Redesigning a minibinder against a ribonuclease III family protein

The surface this binder covered, on a ribonuclease III family protein from Methanomicrobiales, was a largely nonpolar stretch of helices, flanked by a short loop and by the chain's C-terminal tail. Both offered exposed backbone for hydrogen bonding.

The target sequence: MYGGGPESRLLRIGGAQPRTITLEGADYLAGEYPGGRRVNEPLDVNTARGIGAGELGRLEEILGYTFQDRDLLQRALTRRARAQEEDSPDSGRHMDALATLGDAVIDTAVLESLYTAGVFDKGEISVAKMNLVNMSSLRGLAESAGLVDYVLWGKGEAHQHVWTSGRVLAECMEALCGAVYLDGGMDAVKKVLKKLSFLV

The starting binder, 73 residues long: MIEKRMKELVEEILKRLKELEEKGILNNFQVEVAKIFVKVFSKLGEDMSEETKRKRLKKLEEMVEALKELEKQ

Predicted complex (target, then binder):
Amino acid sequence: MYGGGPESRLLRIGGAQPRTITLEGADYLAGEYPGGRRVNEPLDVNTARGIGAGELGRLEEILGYTFQDRDLLQRALTRRARAQEEDSPDSGRHMDALATLGDAVIDTAVLESLYTAGVFDKGEISVAKMNLVNMSSLRGLAESAGLVDYVLWGKGEAHQHVWTSGRVLAECMEALCGAVYLDGGMDAVKKVLKKLSFLV
Amino acid sequence: MIEKRMKELVEEILKRLKELEEKGILNNFQVEVAKIFVKVFSKLGEDMSEETKRKRLKKLEEMVEALKELEKQ
């Protein structure tokens, strides 16, 4: 019984930690707390802005896919809570519907791979798909793509660090795949999933 | 004959997955997903048609080729 393990999360708390981190969309942090009250909430000075072209290009390189309609990509990366903070209420400029579409799209891509590999028994293909596509695997895909760094989070979400939820990350991955599907069809989805080493 | 070839491919895939993970080219999640596919594609039933066995074999061969491409990184 050796308690040797848990210091890995503490390594980044040391003296170099107080960099202003934009994951929460803010310029406040503990290191910028001179005499005032500590504020863990970021000031979301980027609420009215989309993701910059350079950041989208880096994500496209990770995915191995270049969007024809980058508006679709920006929608897939925009949390509903973030869109509601903008000055224009638009129910379609966020990820929600794309996530529903992406859920079906990922299932289809995996089922097609299994079927073309000769998995013809209904029970066998259903079990294989469930083992391959679930909240844990979609979270793993999102983490492999580094999606947390590209998603536009709402202020409350950034404060609560909702990206630590596997459910939230899975939803982000689904939305991304939905957008890829609308932009380039199932072949594009397969290309992305193969680039992320999720499909063969 | 197909069964022997499949066993050889499975062993090769698992070896390459281990090496790619050790090199940091694949993370643990990607390795575990690949292992699920290997288990599914390498399963053979006594009543399975030769066509079905060949489709599974082909998929395992495609996995090997995909892993070889990753090693070139």

Every structure and outcome here was computed, not measured. In the starting model, the binder's second helix laid Phe29, Val33, Ile36, Phe37, Val40 and Phe41 across the target, while its third helix ran past target residues Ala117 to Phe120. Each round applied one or two swaps to the running best. Residues numbered above 100 always belong to the target.

Introducing V33R in round one was predicted to leave binding about where it was. The binder's Val33 had rested against Phe198 in the target's tail. Arginine kept that contact, reached Leu132 and hydrogen-bonded to the backbone of both. However, the binder's Asn27 lost its bond to Ser144, and its Phe29 slipped off Ser137 and Phe198, so gains and losses may have cancelled. The starting design stayed.

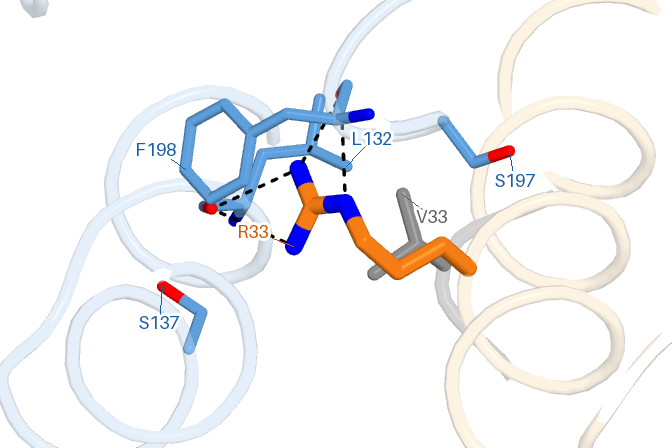
V33R with the old side chain in gray, the new one in orange, and target residues Leu132, Ser137, Ser197 and Phe198 in blue. The close-ups each come from a single predicted structure, whose polar contacts are dashed; some don't hold up in repeat predictions, and the text doesn't count them.

In round two, with T52S, predicted affinity improved over the running best. On the binder's third helix, threonine had leaned on Gly118 and Phe120. Serine stayed against Phe120 and hydrogen-bonded to the Gly118 backbone, perhaps because shedding a methyl let the hydroxyl settle closer. Elsewhere on the binder, Glu51 reached Phe120 and both Phe37 and Lys59 engaged Val200, though Lys55 left Phe120 and Arg56 lost its bond to Gly118. T52S was carried forward.

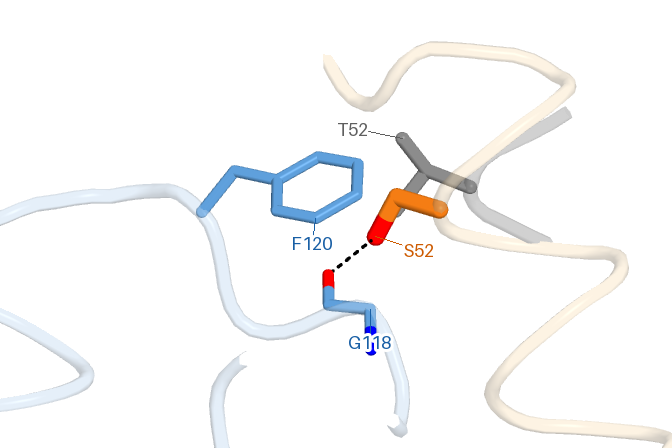
T52S beside target Gly118 and Phe120, with the old binder laid onto the new pose.

For round three's F37L+M63I variant, binding was expected to be far weaker than the running best's. The binder's Phe37 had nestled among Leu114, Leu132, Leu199 and Val200, with its Met63 also against Val200. The variant could not be placed reliably. Leucine may have been too small for that hydrophobic patch, but the branched isoleucine could also have contributed. Neither was kept.

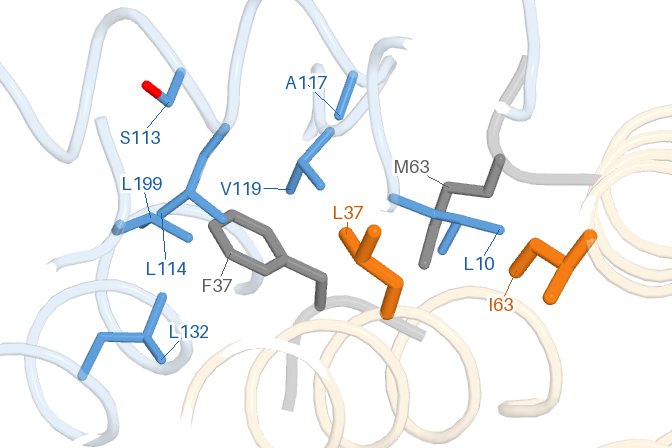
F37L+M63I with nearby target residues, including Leu114, Ala117, Leu132 and Leu199.

Introducing F37R in round four lowered predicted binding sharply. The binder adopted a different pose, in which arginine only grazed Ala117 and made none of the ring's contacts. A charged group is costly to bury among leucines and a valine, which probably explains the loss. Phenylalanine stayed.

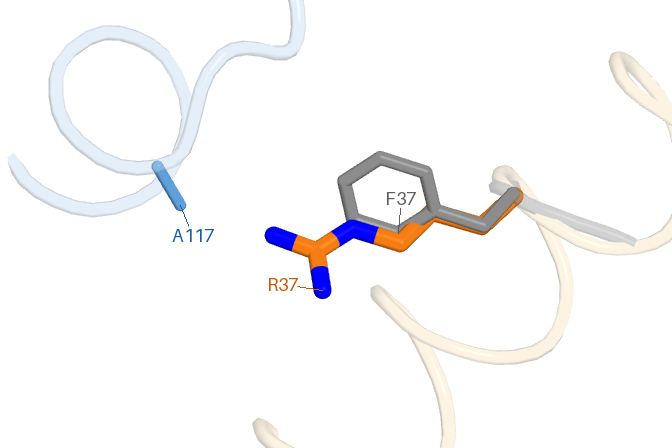
F37R beside target Ala117, with the old binder laid onto the new pose.

With R56N+K72Q in round five, computed affinity fell far below the running best's. The binder's Arg56 had made a salt bridge to Glu124, lain against Val119 and shared a backbone hydrogen bond with Ala117, whereas its Lys72 had no lasting contact. No dependable pose emerged, and the pair was dropped. I would suspect the arginine's loss, since asparagine is short and neutral, though that swap was not tested alone.

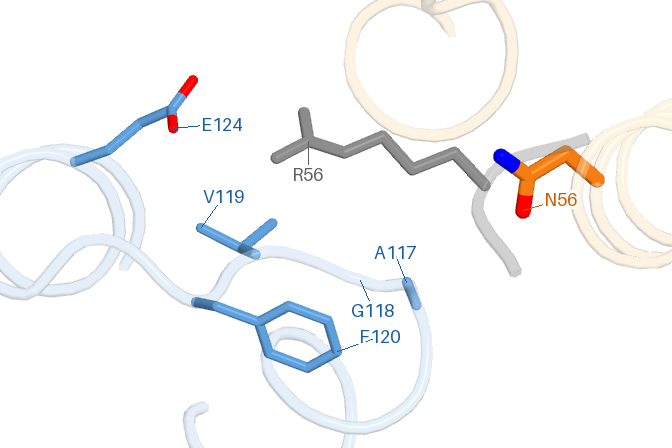
R56N with target Ala117, Gly118, Val119, Phe120 and Glu124.

For F29Y+S52N in round six, the expectation was weaker binding than the running best's. The binder's Phe29 had sat against Ser137, Gly140, Leu141 and Phe198. In a shifted pose, tyrosine kept only Gly140 and turned toward the polar Ser136, Arg139 and Glu143, possibly to accommodate its hydroxyl. The binder's Asn52 preserved the bond to Gly118, but its Asn27 lost Ser144, its Gln30 lost Ser197 and its Phe37 lost Val200. Both swaps were discarded.

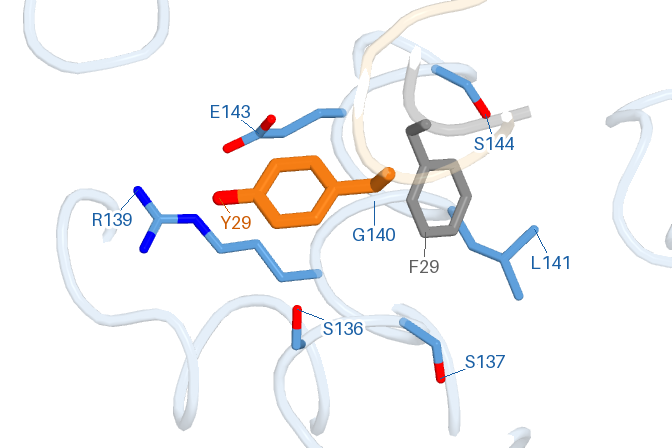
F29Y among target residues including Ser136, Arg139, Gly140, Leu141 and Glu143.

Introducing M1S+K72A in round seven left modelled binding essentially intact. These positions lay at opposite ends of the binder chain, and neither held a steady contact with the target before or after. The running best was unchanged.

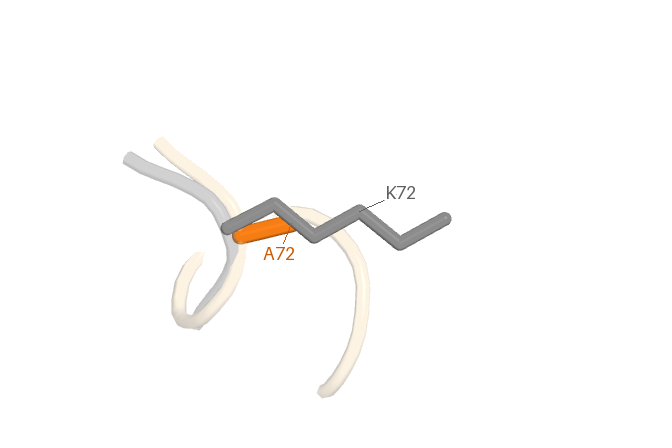
K72A, with no target residue close enough to be drawn.

Round eight's N27I+Q30F left predicted affinity greatly diminished. Asn27, in the loop before the binder's second helix, had hydrogen-bonded to Ser144, while the nearby Gln30 had bonded to the Leu196 backbone and touched Ser197. Neither new side chain can make such bonds, and the variant found no convincing pose. These polar contacts may have helped position the helix, although their contributions could not be separated. The pair was dropped.

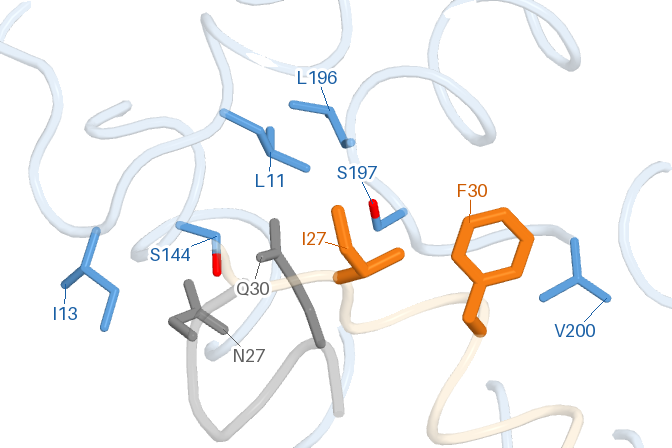
N27I+Q30F laid onto the earlier design's pose, near target residues including Ser144, Leu196 and Ser197.

For the I36T+F41M variant of round nine, binding was expected to be on par with the running best's. On the binder's second helix, threonine still met Asn131 and Leu132, and methionine kept Ala117 while giving up Val200. The pose shifted, bringing the binder's Val33 to Ser137 and stripping its Phe29 of most of its partners. The contacts do not explain why this cost so little. Neither swap was adopted.

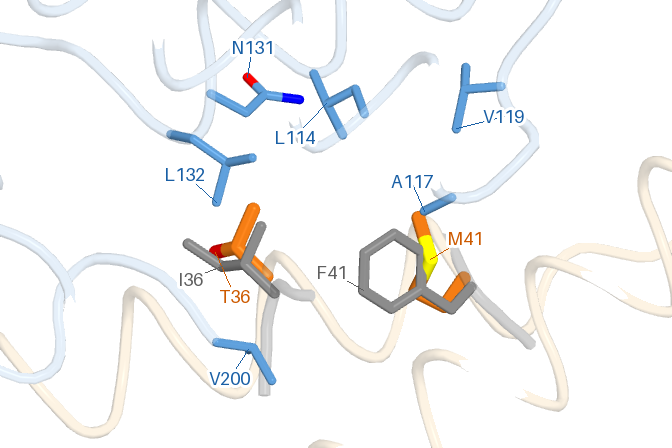
I36T+F41M with target residues including Ala117, Asn131, Leu132 and Val200.

Introducing K72I in round ten made no clear difference to predicted binding. Like lysine and alanine before it, isoleucine at this end of the binder's third helix found no steady partner, so its extra hydrophobic surface apparently went unused. Lysine stayed.

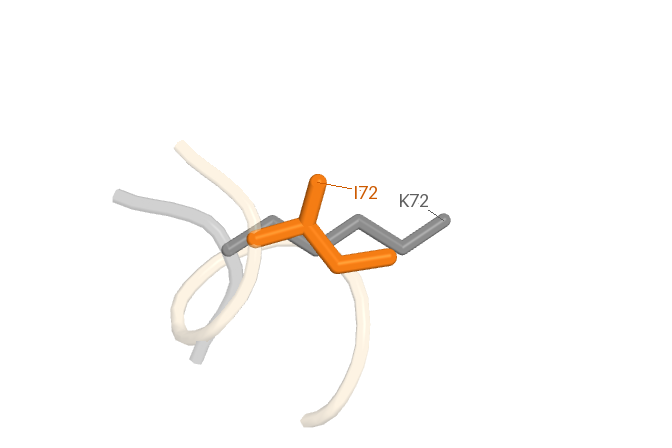
K72I, with no target residue within drawing range.

With E46P in round eleven, computed affinity was retained. This binder loop position made no steady target contact as either glutamate or proline. The binder's Phe37 and Phe41 did lose contact with Val200, and its Lys59 lost the hydrogen bond there, suggesting that these links to the target's last residue mattered little. The proline was not carried forward.

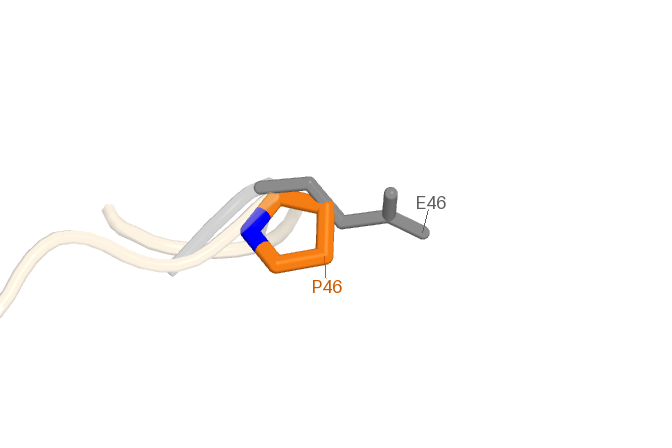
E46P, with no target residue near enough to show.

For S49Y+K55Y in round twelve, expected binding was much weaker than the running best's. Binder loop position 49 only brushed Phe120 as either residue. At position 55, tyrosine kept lysine's contacts with Ala117 and Gly118 and added Phe120. The contacts leave so large a drop unexplained, though crowding by the rings or loss of the charge are possibilities. The pair was rejected.

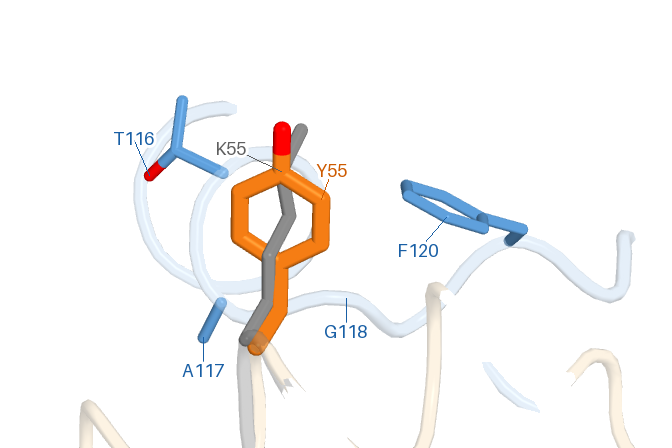
K55Y with target Thr116, Ala117, Gly118 and Phe120.

Introducing I36M+K59A in round thirteen raised predicted binding. The binder's Met36 touched Asn131 and Leu132 just as isoleucine had, while its Ala59 kept Ala117 but gave up lysine's packing and hydrogen bond at Val200. Flexible methionine may have fitted the surface better, or alanine may have steadied the helix and spared a lysine from partial burial. Neither swap could be credited alone, and both entered the running best.

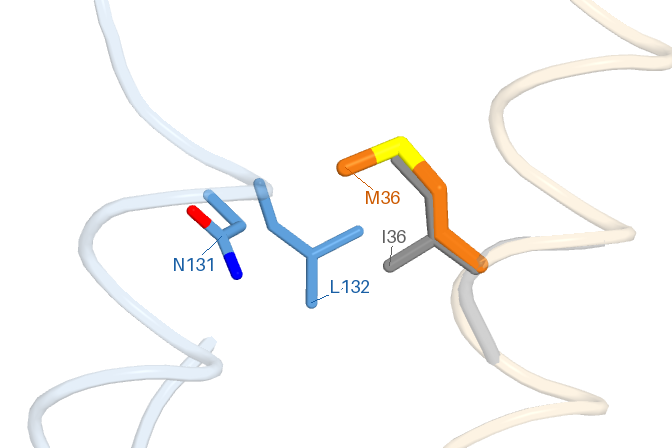
I36M beside target Asn131 and Leu132.

With L70Y in round fourteen, modelled affinity diminished. Leu70, late in the binder's third helix, had scarcely reached Ser197. Tyrosine hydrogen-bonded to that serine and to the Lys194 backbone, but the binder's Met36 came away from Asn131. Hydrogen bonds at a rim compete with water and may not have repaid the disturbance. Leucine stayed.

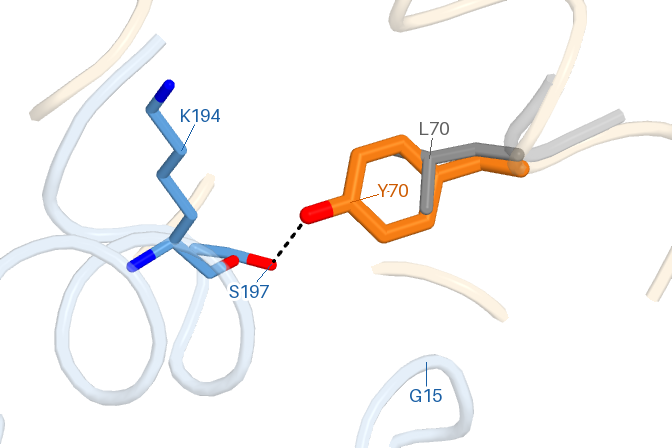
L70Y with target Gly15, Lys194 and Ser197.

For the V33H+A34L variant of round fifteen, binding was expected to be stronger than the running best's. The binder's His33 kept valine's contact with Phe198, added Leu132 and hydrogen-bonded to the Phe198 backbone. Next to it, Leu34 reached Ser197, where alanine had made no steady contact. Arginine at 33 had made similar contacts without a net gain, so the benefit may have come from the leucine, from histidine leaving neighbouring contacts undisturbed, or from both. The pair was carried forward.

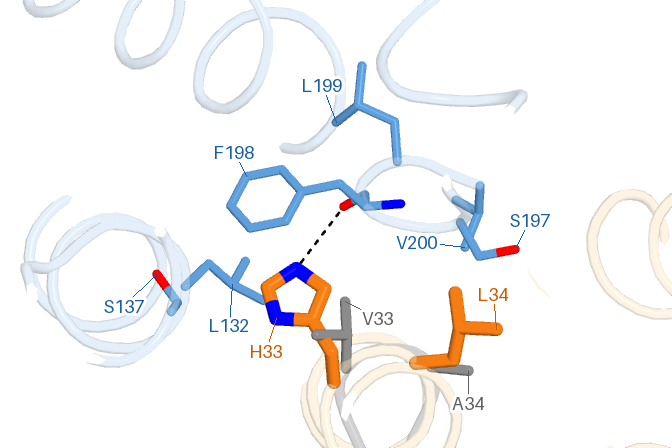
V33H+A34L with target residues including Leu132, Ser197 and Phe198.

Introducing F41Y in round sixteen left predicted binding much the same. Tyrosine stayed against Ala117 but lost Val200, as did the binder's Phe37. Together with the earlier methionine, this suggested that various bulky side chains could cover Ala117. The running best kept phenylalanine.

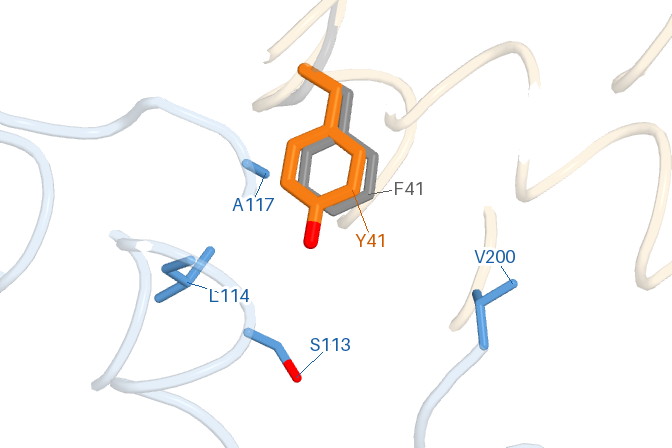
F41Y with target Ser113, Leu114, Ala117 and Val200.

With F29W+S52L in round seventeen, computed affinity dropped steeply. Tryptophan touched the same target residues as phenylalanine had. Leucine lay against Gly118 and Phe120 but could not supply serine's hydrogen bond. Around it, the binder's Lys55 replaced its Glu51 against Phe120, and its Arg56 left Val119 and rearranged its hydrogen bonds. The altered grip on the target loop is a plausible cause, though tryptophan's bulk cannot be excluded. Neither swap was kept.

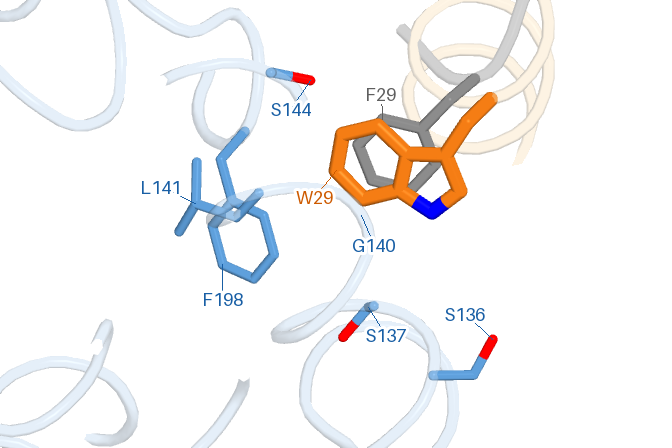
F29W among target residues including Ser137, Gly140, Leu141 and Phe198.

For L26F+F29Y in round eighteen, binding was predicted to be weaker than the running best's. Phenylalanine at binder loop position 26 settled against Ser197, which leucine had only skimmed, while the binder's Gln30 lost that contact. Its Tyr29 held only Gly140. Tyrosine had now left Ser137, Leu141 and Phe198 twice, suggesting a poor fit for the hydroxyl, though always alongside another swap. The pair was set aside.

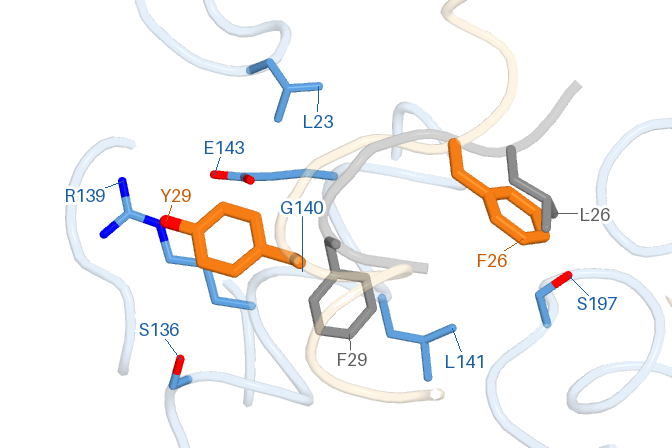
L26F+F29Y with target residues including Gly140, Leu141 and Ser197.

The best design overall came from round fifteen and carried V33H+A34L+I36M+T52S+K59A. It was predicted to bind far better than the start, with a confidently modelled interface.

Its sequence: MIEKRMKELVEEILKRLKELEEKGILNNFQVEHLKMFVKVFSKLGEDMSEESKRKRLKALEEMVEALKELEKQ

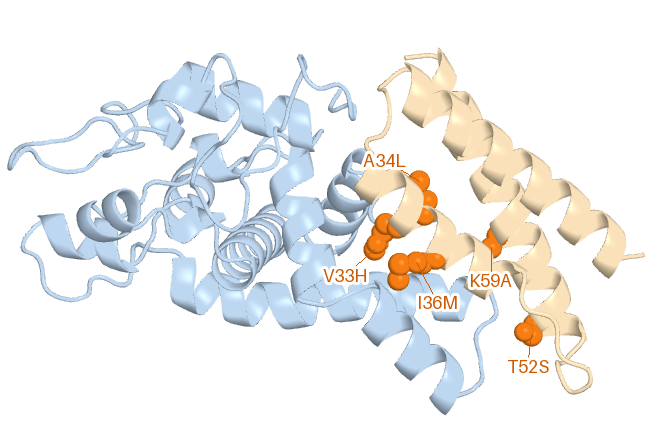
The whole final complex, with the target in pale blue, the binder in pale orange and side chains that differ from the start as orange spheres.

The predictions favored a binder with a mostly hydrophobic second helix, placing Phe37 against the target's Leu132 and Leu199, and Phe29 over Gly140, Leu141 and Phe198. They favored the binder's His33 and Leu34 as a pair against the target's tail, and its Met36 and Ala59 as another pair. Polar side chains suited both ends of this patch. At one, the binder's Asn27 and Gln30 bonded to Ser144 and the Leu196 backbone. At the other, its small Ser52 bonded to the Gly118 backbone and its long, positive Arg56 reached Glu124. Binder position 41 accepted other bulky residues, and the swaps at 1, 46 and 72 made little difference.

The predictions argued against arginine at binder position 37 and tyrosine at 70. Less certainly, because the swaps came in pairs, they disfavored leucine at 37 with isoleucine at 63, larger rings at 29, larger residues at 52, nonpolar residues at 27 and 30, tyrosines at 49 and 55, and a short neutral residue at 56. Extra contacts alone did not ensure better predicted binding, particularly when they displaced existing ones.